# Reading a minibinder's interface with a GIY-YIG nuclease

Our starting design is a 71-residue helical minibinder, set against a GIY-YIG nuclease family protein from Ruminococcus sp.

Target sequence: MYYVYILRCSGDRLYTGITTDPARRLREHSGDCAGGAKFTRAYKPDSYEALWQTDTRSRAQSLEYRIKKLERSRKTALIADNSLMEEYFGAELSGAFTRLSVSDKEI

Starting binder: QVTEDDLMDLFHDILNLEDDISEAQFKELLAKLQEIVQMADNGADEAEIEKKFQELKAEVDRLDAEIDAAQ

Folding the sequences together gives this model.
Amino acid sequence: MYYVYILRCSGDRLYTGITTDPARRLREHSGDCAGGAKFTRAYKPDSYEALWQTDTRSRAQSLEYRIKKLERSRKTALIADNSLMEEYFGAELSGAFTRLSVSDKEI
Amino acid sequence: QVTEDDLMDLFHDILNLEDDISEAQFKELLAKLQEIVQMADNGADEAEIEKKFQELKAEVDRLDAEIDAAQ
């Protein structure tokens, strides 16, 4: 399974990425393991704001690219209202994803 | 051994370069990554996949460092 995510970081910044293991990836971004990203070393991560699951790498890559290109206001709207997935990206791409809860118990 | 997360992280790093490099360079980096992805999907030799991944990752990291130094 592949997961596309939006991570909230310090200074109210948003980081978009893909992982096969959201819990490990958050630890990597936080500096708890080897890895992470240049962005999250500069802007410390707080929490996942959004998490989507799909079964193919190509779908995950397509969604990550599309979310990265969104203006911040559209990213925050998408976080709050998943129905915008279809409006922004079309039924075929959006239909390939399941939005997951990002509570601490589910990561 | 190159994992799915390694491939996806490199994809992300290439996307971050899009606005700072030429369209031709950007497409070339994505094509190199897709070649590695295809090798992995087809069960190519793991040592060859690792070599190509490390070569591409080094190229991407070098470009990123050059862009950061210019800013």
């Amino acid at each position: 399974m592949y997961y596309v995510y939006i991570l909230r970081c310090s200074g109210d910044r948003l980081y978009t990425g893909i992982t096969t293991d959201p819990a490990r990836r958050l630890r990597e971004h936080s500096g708890d393991c080897a890895g992470g990203a240049k962005f999250t070393r500069a802007y410390k991560p707080d929490s996942y704001e959004a998490l989507w699951q799909t079964d193919t790498r190509s779908r995950a890559q397509s969604l990550e690219y599309r979310i990265k290109k969104l203006e911040r206001s559209r990213k925050t709207a998408l976080i709050a209202d998943n129905s915008l997935m279809e409006e922004y990206f079309g039924a075929e791409l959006s239909g390939a994803f399941t939005r997951l809860s990002v509570s601490d118990k589910e990561i | 051994q190159v994992t799915e997360d390694d491939l996806m992280d490199l994809f992300h790093d290439i996307l971050n370069l899009e606005d700072d490099i030429s369209e031709a360079q950007f497409k070339e980096l994505l094509a190199k990554l897709q070649e590695i992805v295809q090798m992995a999907d087809n069960g190519a030799d793991e040592a060859e996949i690792e070599k190509k991944f490390q070569e591409l990752k080094a190229e991407v990291d070098r470009l990123d460092a050059e862009i950061d130094a210019a800013q």

The binder's first helix lies across strand residues of the target, including Tyr15 and Ile18, and against the helix running from Arg57 to Lys69. Acidic side chains on all three binder helices reach the target's arginines and lysines. All structures and effects here come from computation, not experiment. Each mutant alters one binder residue in the running best, which at first is the starting design.

## 1. Aspartate 41 to tyrosine

Asp41, on the binder's second helix, forms a salt bridge with the target's Arg57. Does tyrosine here favour or disfavour binding?

It is predicted to disfavour binding strongly, and no reliable pose emerges. Tyrosine removes the negative charge and adds a bulky ring, either of which could upset the pairing with arginine.

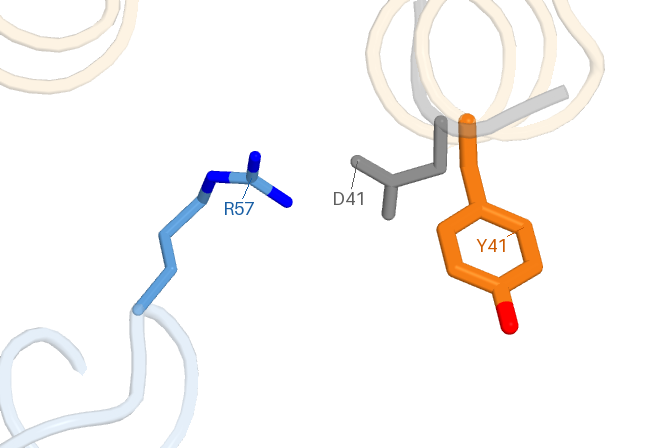
Aspartate 41 to tyrosine, overlaid on the earlier pose near Arg57, with the old side chain gray, the new one orange and target residues blue. In every panel, a dashed line is a polar contact in that particular model; the text goes by what most predictions agree on, which may be fewer bonds.

## 2. Leucine 15 to methionine

Leu15, on the first helix, rests against the target's Glu64, Tyr65 and Lys68. Is methionine an upgrade over the running best?

No, it's a predicted downgrade, with an uncertain placement on the target. Both residues are hydrophobic, but a flexible, unbranched chain may fill this spot less snugly.

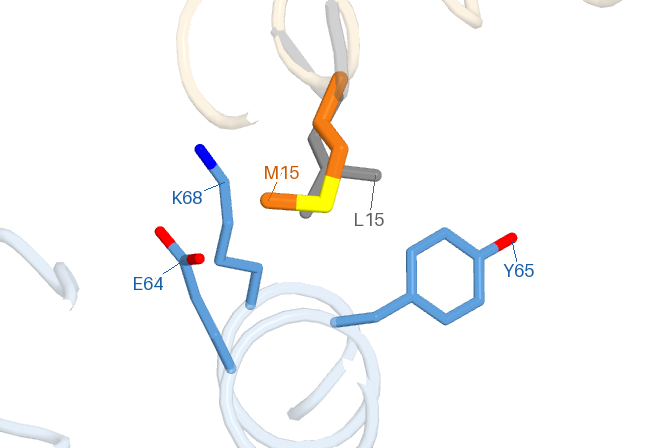
Leucine 15 to methionine, with target Glu64, Tyr65 and Lys68.

## 3. Leucine 15 to valine

Take the same leucine, against the same patch, and shorten it to valine. Which way does affinity shift?

Downward, by prediction, and again the pose is unsettled. Valine has less reach and suits helices less well. Together with methionine, it suggests that leucine's shape matters beyond its greasiness.

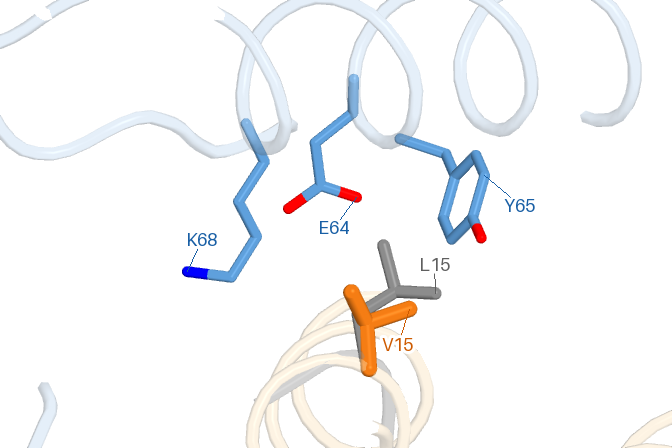
Leucine 15 to valine, with target Glu64, Tyr65 and Lys68.

## 4. Glutamate 18 to aspartate

The binder's Glu18 lies against the target's Tyr65, hydrogen-bonds to it and pairs with Lys69. How would you describe the impact of aspartate?

Negative for predicted binding, with no dependable pose to inspect. The charge survives, but a chain one carbon shorter may struggle to reach both partners.

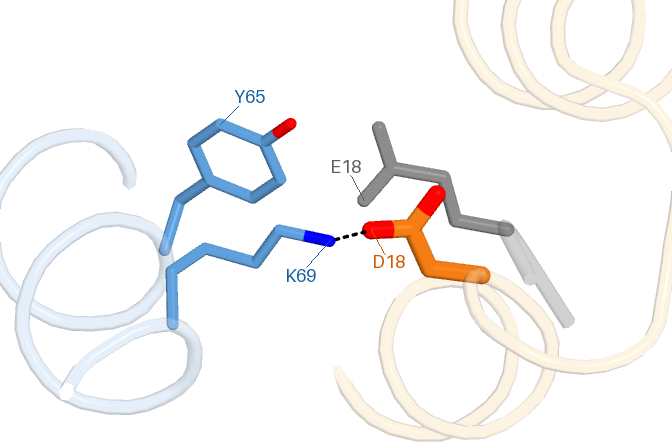
Glutamate 18 to aspartate, with target Tyr65 and Lys69.

## 5. Aspartate 9 to glutamate

Asp9, on the first helix, bridges to the target's Arg25 while sitting near the like-charged Glu28. Does a longer acid favour or disfavour binding?

It is expected to disfavour binding. The mutant cannot be placed with confidence, so we can only guess that the extra length puts the charge in a less suitable position.

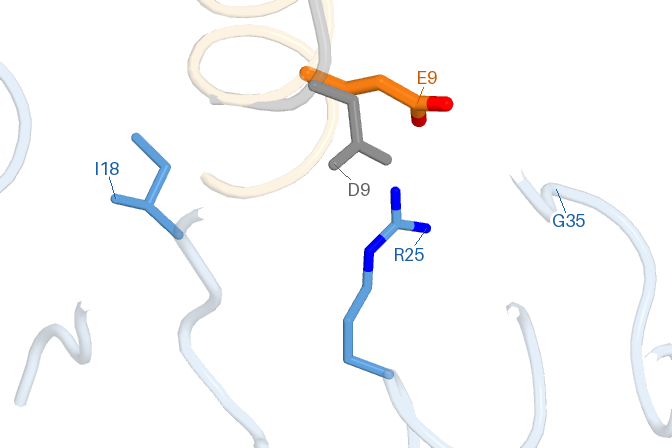
Aspartate 9 to glutamate, with target Ile18, Arg25 and Gly35.

## 6. Glutamate 18 to alanine

Return to Glu18, partner of the target's Tyr65 and Lys69. Is alanine an upgrade?

No, it's a large predicted downgrade, and the pose is unreliable. Alanine offers neither charge nor hydrogen bonding from its side chain, which may explain why it fares worse than aspartate.

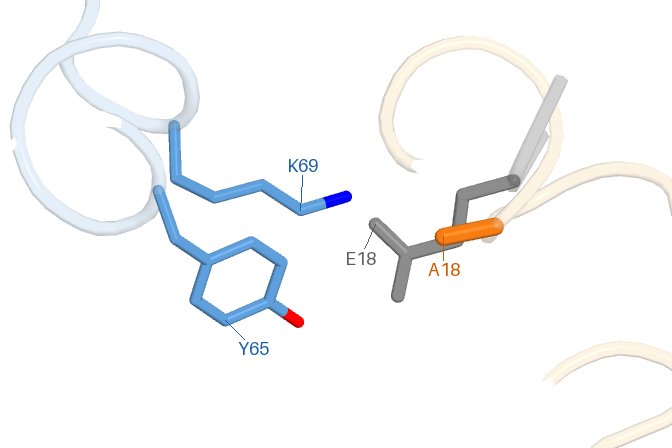
Glutamate 18 to alanine, with target Tyr65 and Lys69.

## 7. Leucine 33 to methionine

Leu33, on the second helix, makes no lasting contact with the target. In which direction does methionine move affinity?

Predicted affinity drops, and no trustworthy pose appears. Target contacts don't explain this; the binder's own packing may be disturbed.

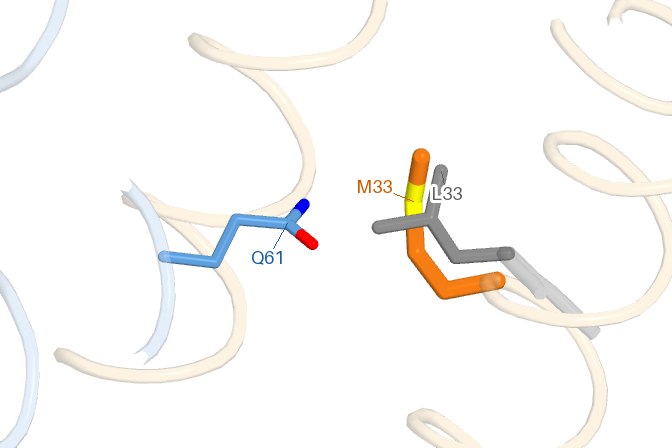
Leucine 33 to methionine, with target Gln61.

## 8. Asparagine 16 to leucine

Asn16, on the first helix, only grazes the target's Lys68. What impact would leucine have on binding?

Negligible, the prediction says. Leucine likewise just brushes Lys68, apparently finding little to pack against. Elsewhere, the binder's Asp68 loses its salt bridge to the target's Lys38. We keep asparagine.

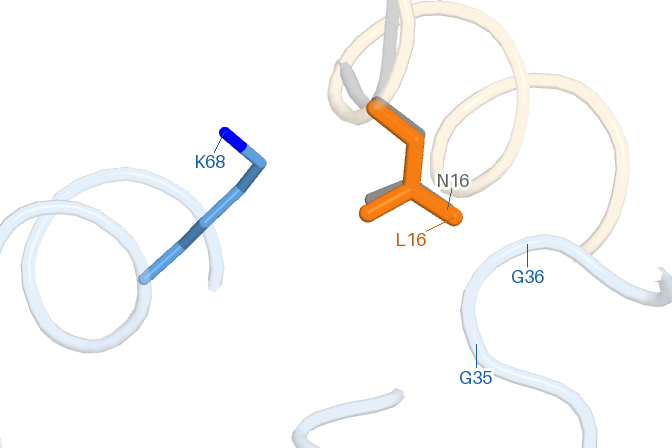
Asparagine 16 to leucine, with target Gly35, Gly36 and Lys68.

## 9. Asparagine 16 to aspartate

Now give that same asparagine, at the fringe of the target's Lys68, a negative charge. Does aspartate favour or disfavour binding?

It is predicted to favour binding, and this mutant becomes the running best. Asp16 forms a salt bridge with Lys68. Since the side chain's size hardly changes, charge is the likely cause.

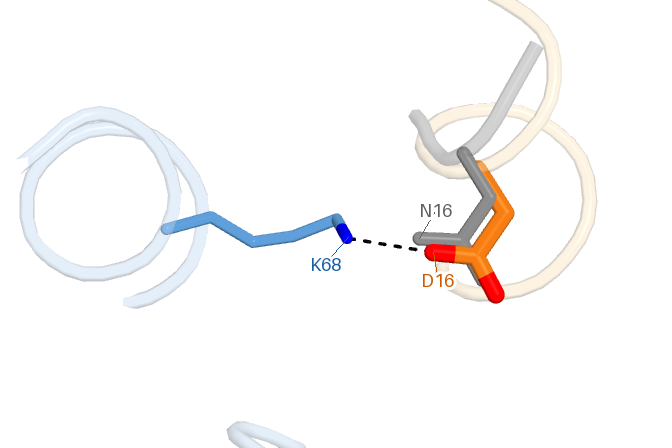
Asparagine 16 to aspartate, with target Lys68.

## 10. Leucine 7 to glutamine

Leu7 sits on the first helix without consistently touching the target. Is glutamine an upgrade over the running best?

No, it's a computed downgrade, even though Gln7 hydrogen-bonds to the target's Arg57. The binder's Met8 shifts from target Gln61 toward Tyr2 and Thr19, while binder Asp5 and Phe11 lose packing on Thr19 and Ile18, respectively. The new bond may not repay the loss of a leucine that could support the binder's fold.

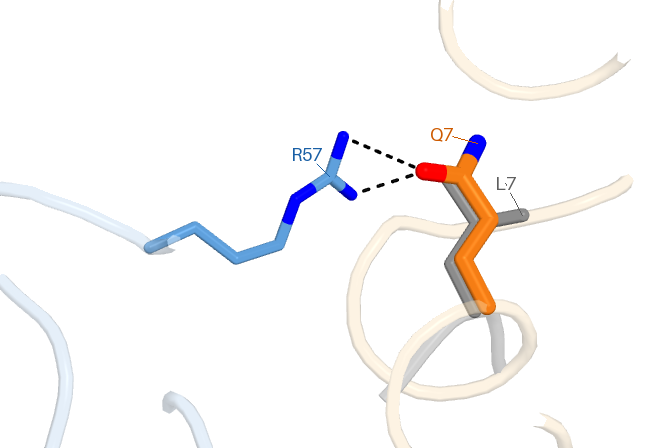
Leucine 7 to glutamine, with target Arg57.

## 11. Histidine 12 to serine

His12, midway along the first helix, hydrogen-bonds to the target's Tyr15, Glu64 and Thr16 backbone, and presses on Tyr15 and Lys68. Which way does serine shift affinity?

Upward, by prediction, so Ser12 joins Asp16 in the running best. Serine retains the hydrogen bond to Glu64. The binder's Met8 now meets target Tyr2, Thr19 and Thr20 and leaves Gln61, while binder Phe11 and Val37 lose some packing. Perhaps a small polar residue lets the helix settle more comfortably.

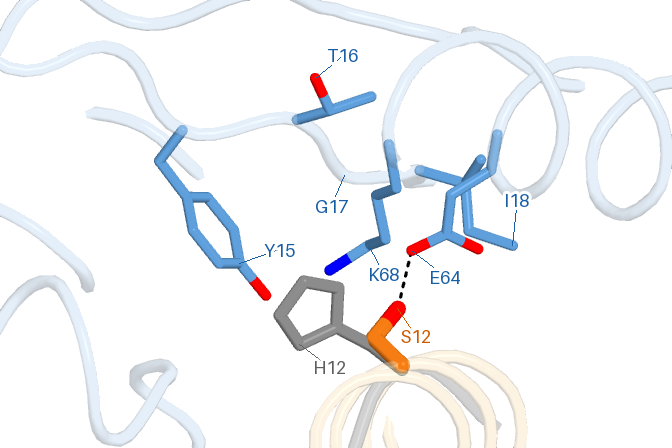
Histidine 12 to serine, with target Tyr15, Thr16, Glu64 and Lys68 among the residues shown.

## 12. Aspartate 16 to glutamine

The binder's Asp16 is paired with the target's Lys68. How would you describe the impact of glutamine?

Strongly negative for predicted binding. Gln16 merely skims the target's Tyr15 and Lys68, and the binder's Leu15 also loses contact with that lysine. As with asparagine and leucine, a neutral side chain seems a poor substitute for the acid.

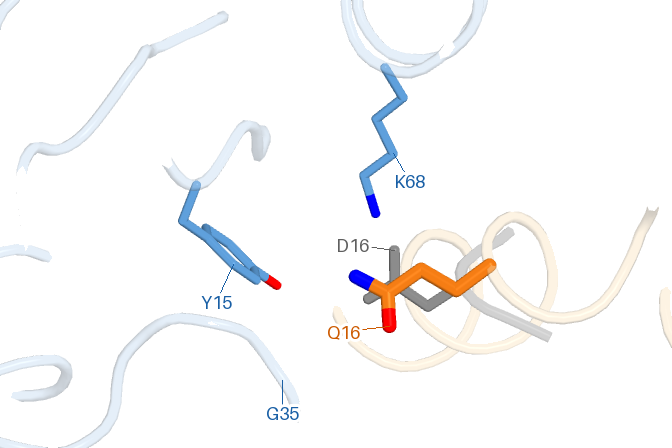
Aspartate 16 to glutamine, with target Tyr15, Gly35 and Lys68.

## 13. Aspartate 19 to serine

Asp19, late in the first helix, forms a salt bridge with the target's Lys69. Does serine favour or disfavour binding?

It is predicted to do neither, and aspartate stays. Ser19 has no persistent target contact, so the bridge seems dispensable, perhaps because the binder's Glu18 already pairs with that lysine.

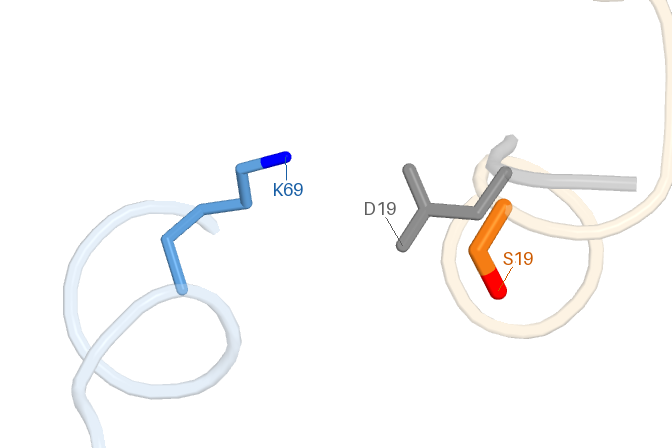
Aspartate 19 to serine, with target Lys69.

## 14. Methionine 8 to phenylalanine

Met8, on the first helix, nestles among the target's Tyr2, Ile18, Thr19, Thr20 and Arg57. Is phenylalanine an upgrade?

Yes, a large predicted upgrade, and we carry it forward. Phe8 packs against Tyr2, Ile18 and Arg57, where a flat, rigid ring plausibly fits better than a flexible chain. The binder's Asp9 also gains contact with target Gly36 and Ala37. These gains apparently outweigh some lost packing by binder Glu4 and Asp5, and Asp5's approach to the like-charged target Glu28.

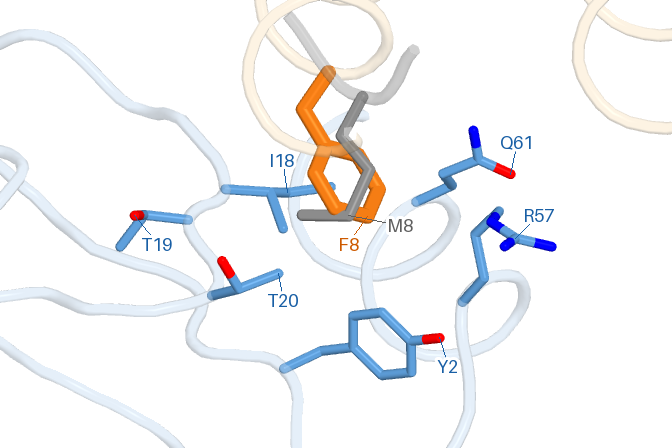
Methionine 8 to phenylalanine, with target Tyr2, Ile18, Thr19, Thr20, Arg57 and Gln61.

## 15. Serine 12 to methionine

In the running best, Ser12 hydrogen-bonds to the target's Tyr15, Glu64 and Lys68. In which direction does methionine move affinity?

Sharply downward, by prediction. Met12 lies against target Tyr15 and Gly17 without those hydrogen bonds. Although some packing is gained elsewhere, the binder's Phe11 and Leu15 both lose contact with Glu64. Recalling histidine, we can infer that this polar site prefers something small.

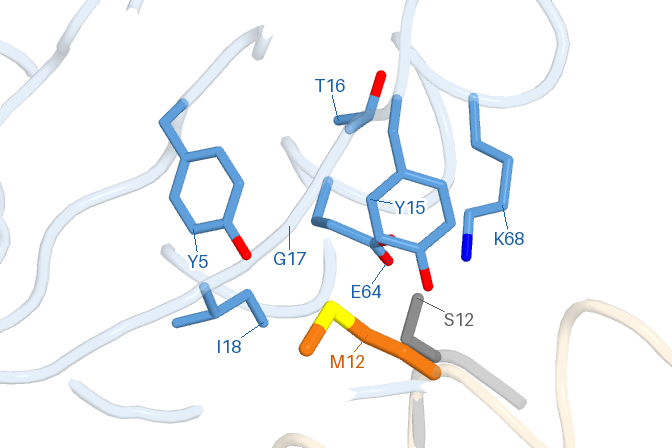
Serine 12 to methionine, with target Tyr15, Gly17, Glu64 and Lys68 among the residues shown.

## 16. Aspartate 19 to glutamate

Consider again the binder's Asp19 and its bridge to the target's Lys69. What impact would glutamate have?

Negligible for computed binding, so aspartate remains. Glu19 makes the same bridge. Taken with serine, this suggests a position fairly indifferent to both length and charge.

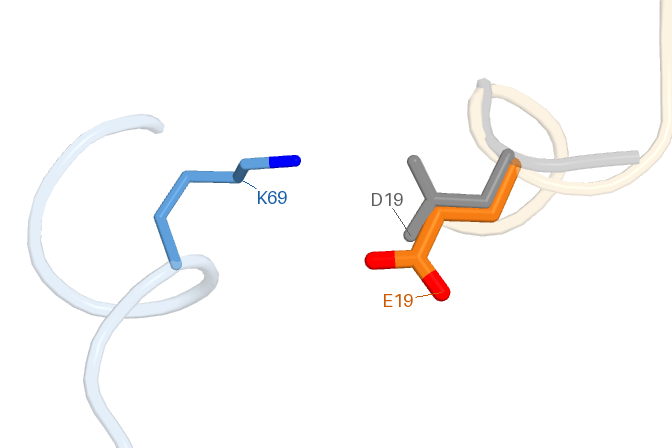
Aspartate 19 to glutamate, with target Lys69.

## 17. Aspartate 68 to histidine

Asp68, on the binder's third helix, pairs with the target's Lys38. Does histidine favour or disfavour binding?

Neither, according to the prediction, and the running best stands. His68 makes no stable target contact. The binder's Asp64 also pairs with Lys38, which may make this bridge redundant.

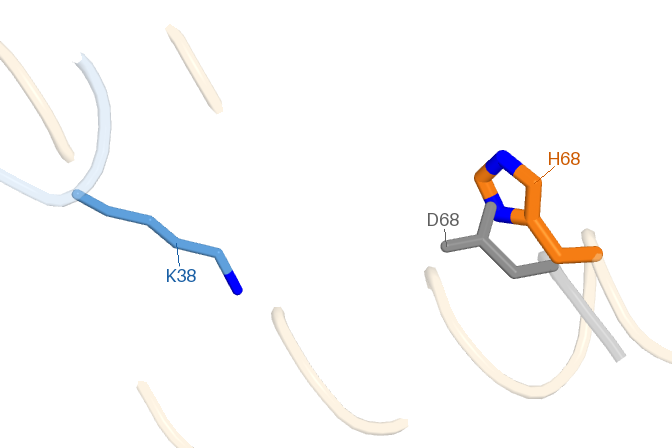
Aspartate 68 to histidine, with target Lys38.

## 18. Aspartate 5 to valine

Asp5, early in the first helix, hydrogen-bonds to the target's Thr19 and Thr20, including the latter's backbone. It also bridges to Arg24, though the like-charged Glu28 is close. Is valine an upgrade?

No, it's a predicted downgrade. Val5 simply leans on the target's Arg25. Any relief from repulsion probably counts for less than the lost polar network.

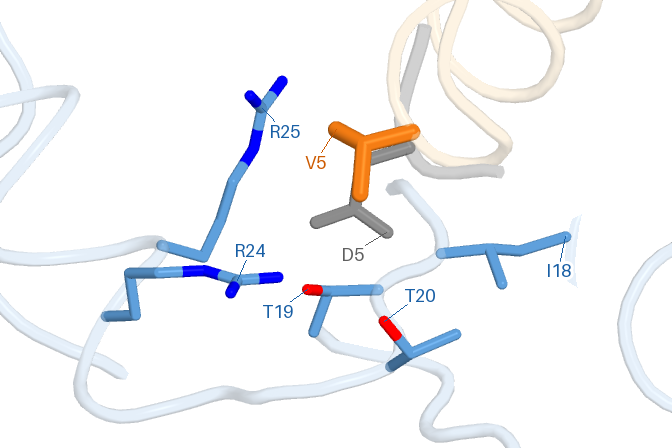
Aspartate 5 to valine, with target Ile18, Thr19, Thr20, Arg24 and Arg25.

## What does this target want?

The best design overall carries asparagine 16 to aspartate, histidine 12 to serine and methionine 8 to phenylalanine. It is predicted to bind far better than the start, with a confidently modelled interface.

Final binder: QVTEDDLFDLFSDILDLEDDISEAQFKELLAKLQEIVQMADNGADEAEIEKKFQELKAEVDRLDAEIDAAQ

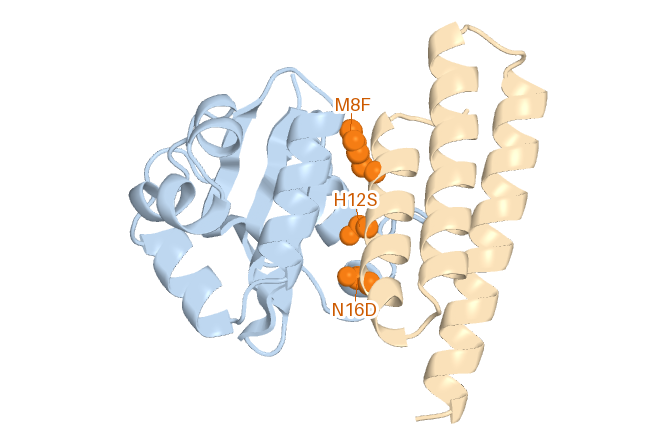
The final complex, with the target pale blue, the binder pale orange and the side chains that differ from the start as orange spheres.

The predictions favour an interface carried mainly by the binder's first helix. They favour phenylalanine at position 8 against the target's Tyr2, Ile18 and Arg57, a small hydrogen-bonding serine at 12 beside Glu64, and leucine at 15 against Glu64, Tyr65 and Lys68.

Around these, they favour well-placed acids: binder Asp5 for the target's Thr19, Thr20 and Arg24, Asp9 for Arg25, Asp16 for Lys68, Glu18 for Tyr65 and Lys69, and, from the second helix, Asp41 for Arg57. Binder positions 19 and 68, whose lysine partners meet other acids too, look more forgiving.

The predictions argue against neutralising the key acids, changing side-chain length at 9 or 18, putting bulk at 12, or swapping Leu15 for methionine or valine. They also favour keeping the binder's Leu7 and Leu33, even though neither holds a steady contact with the target.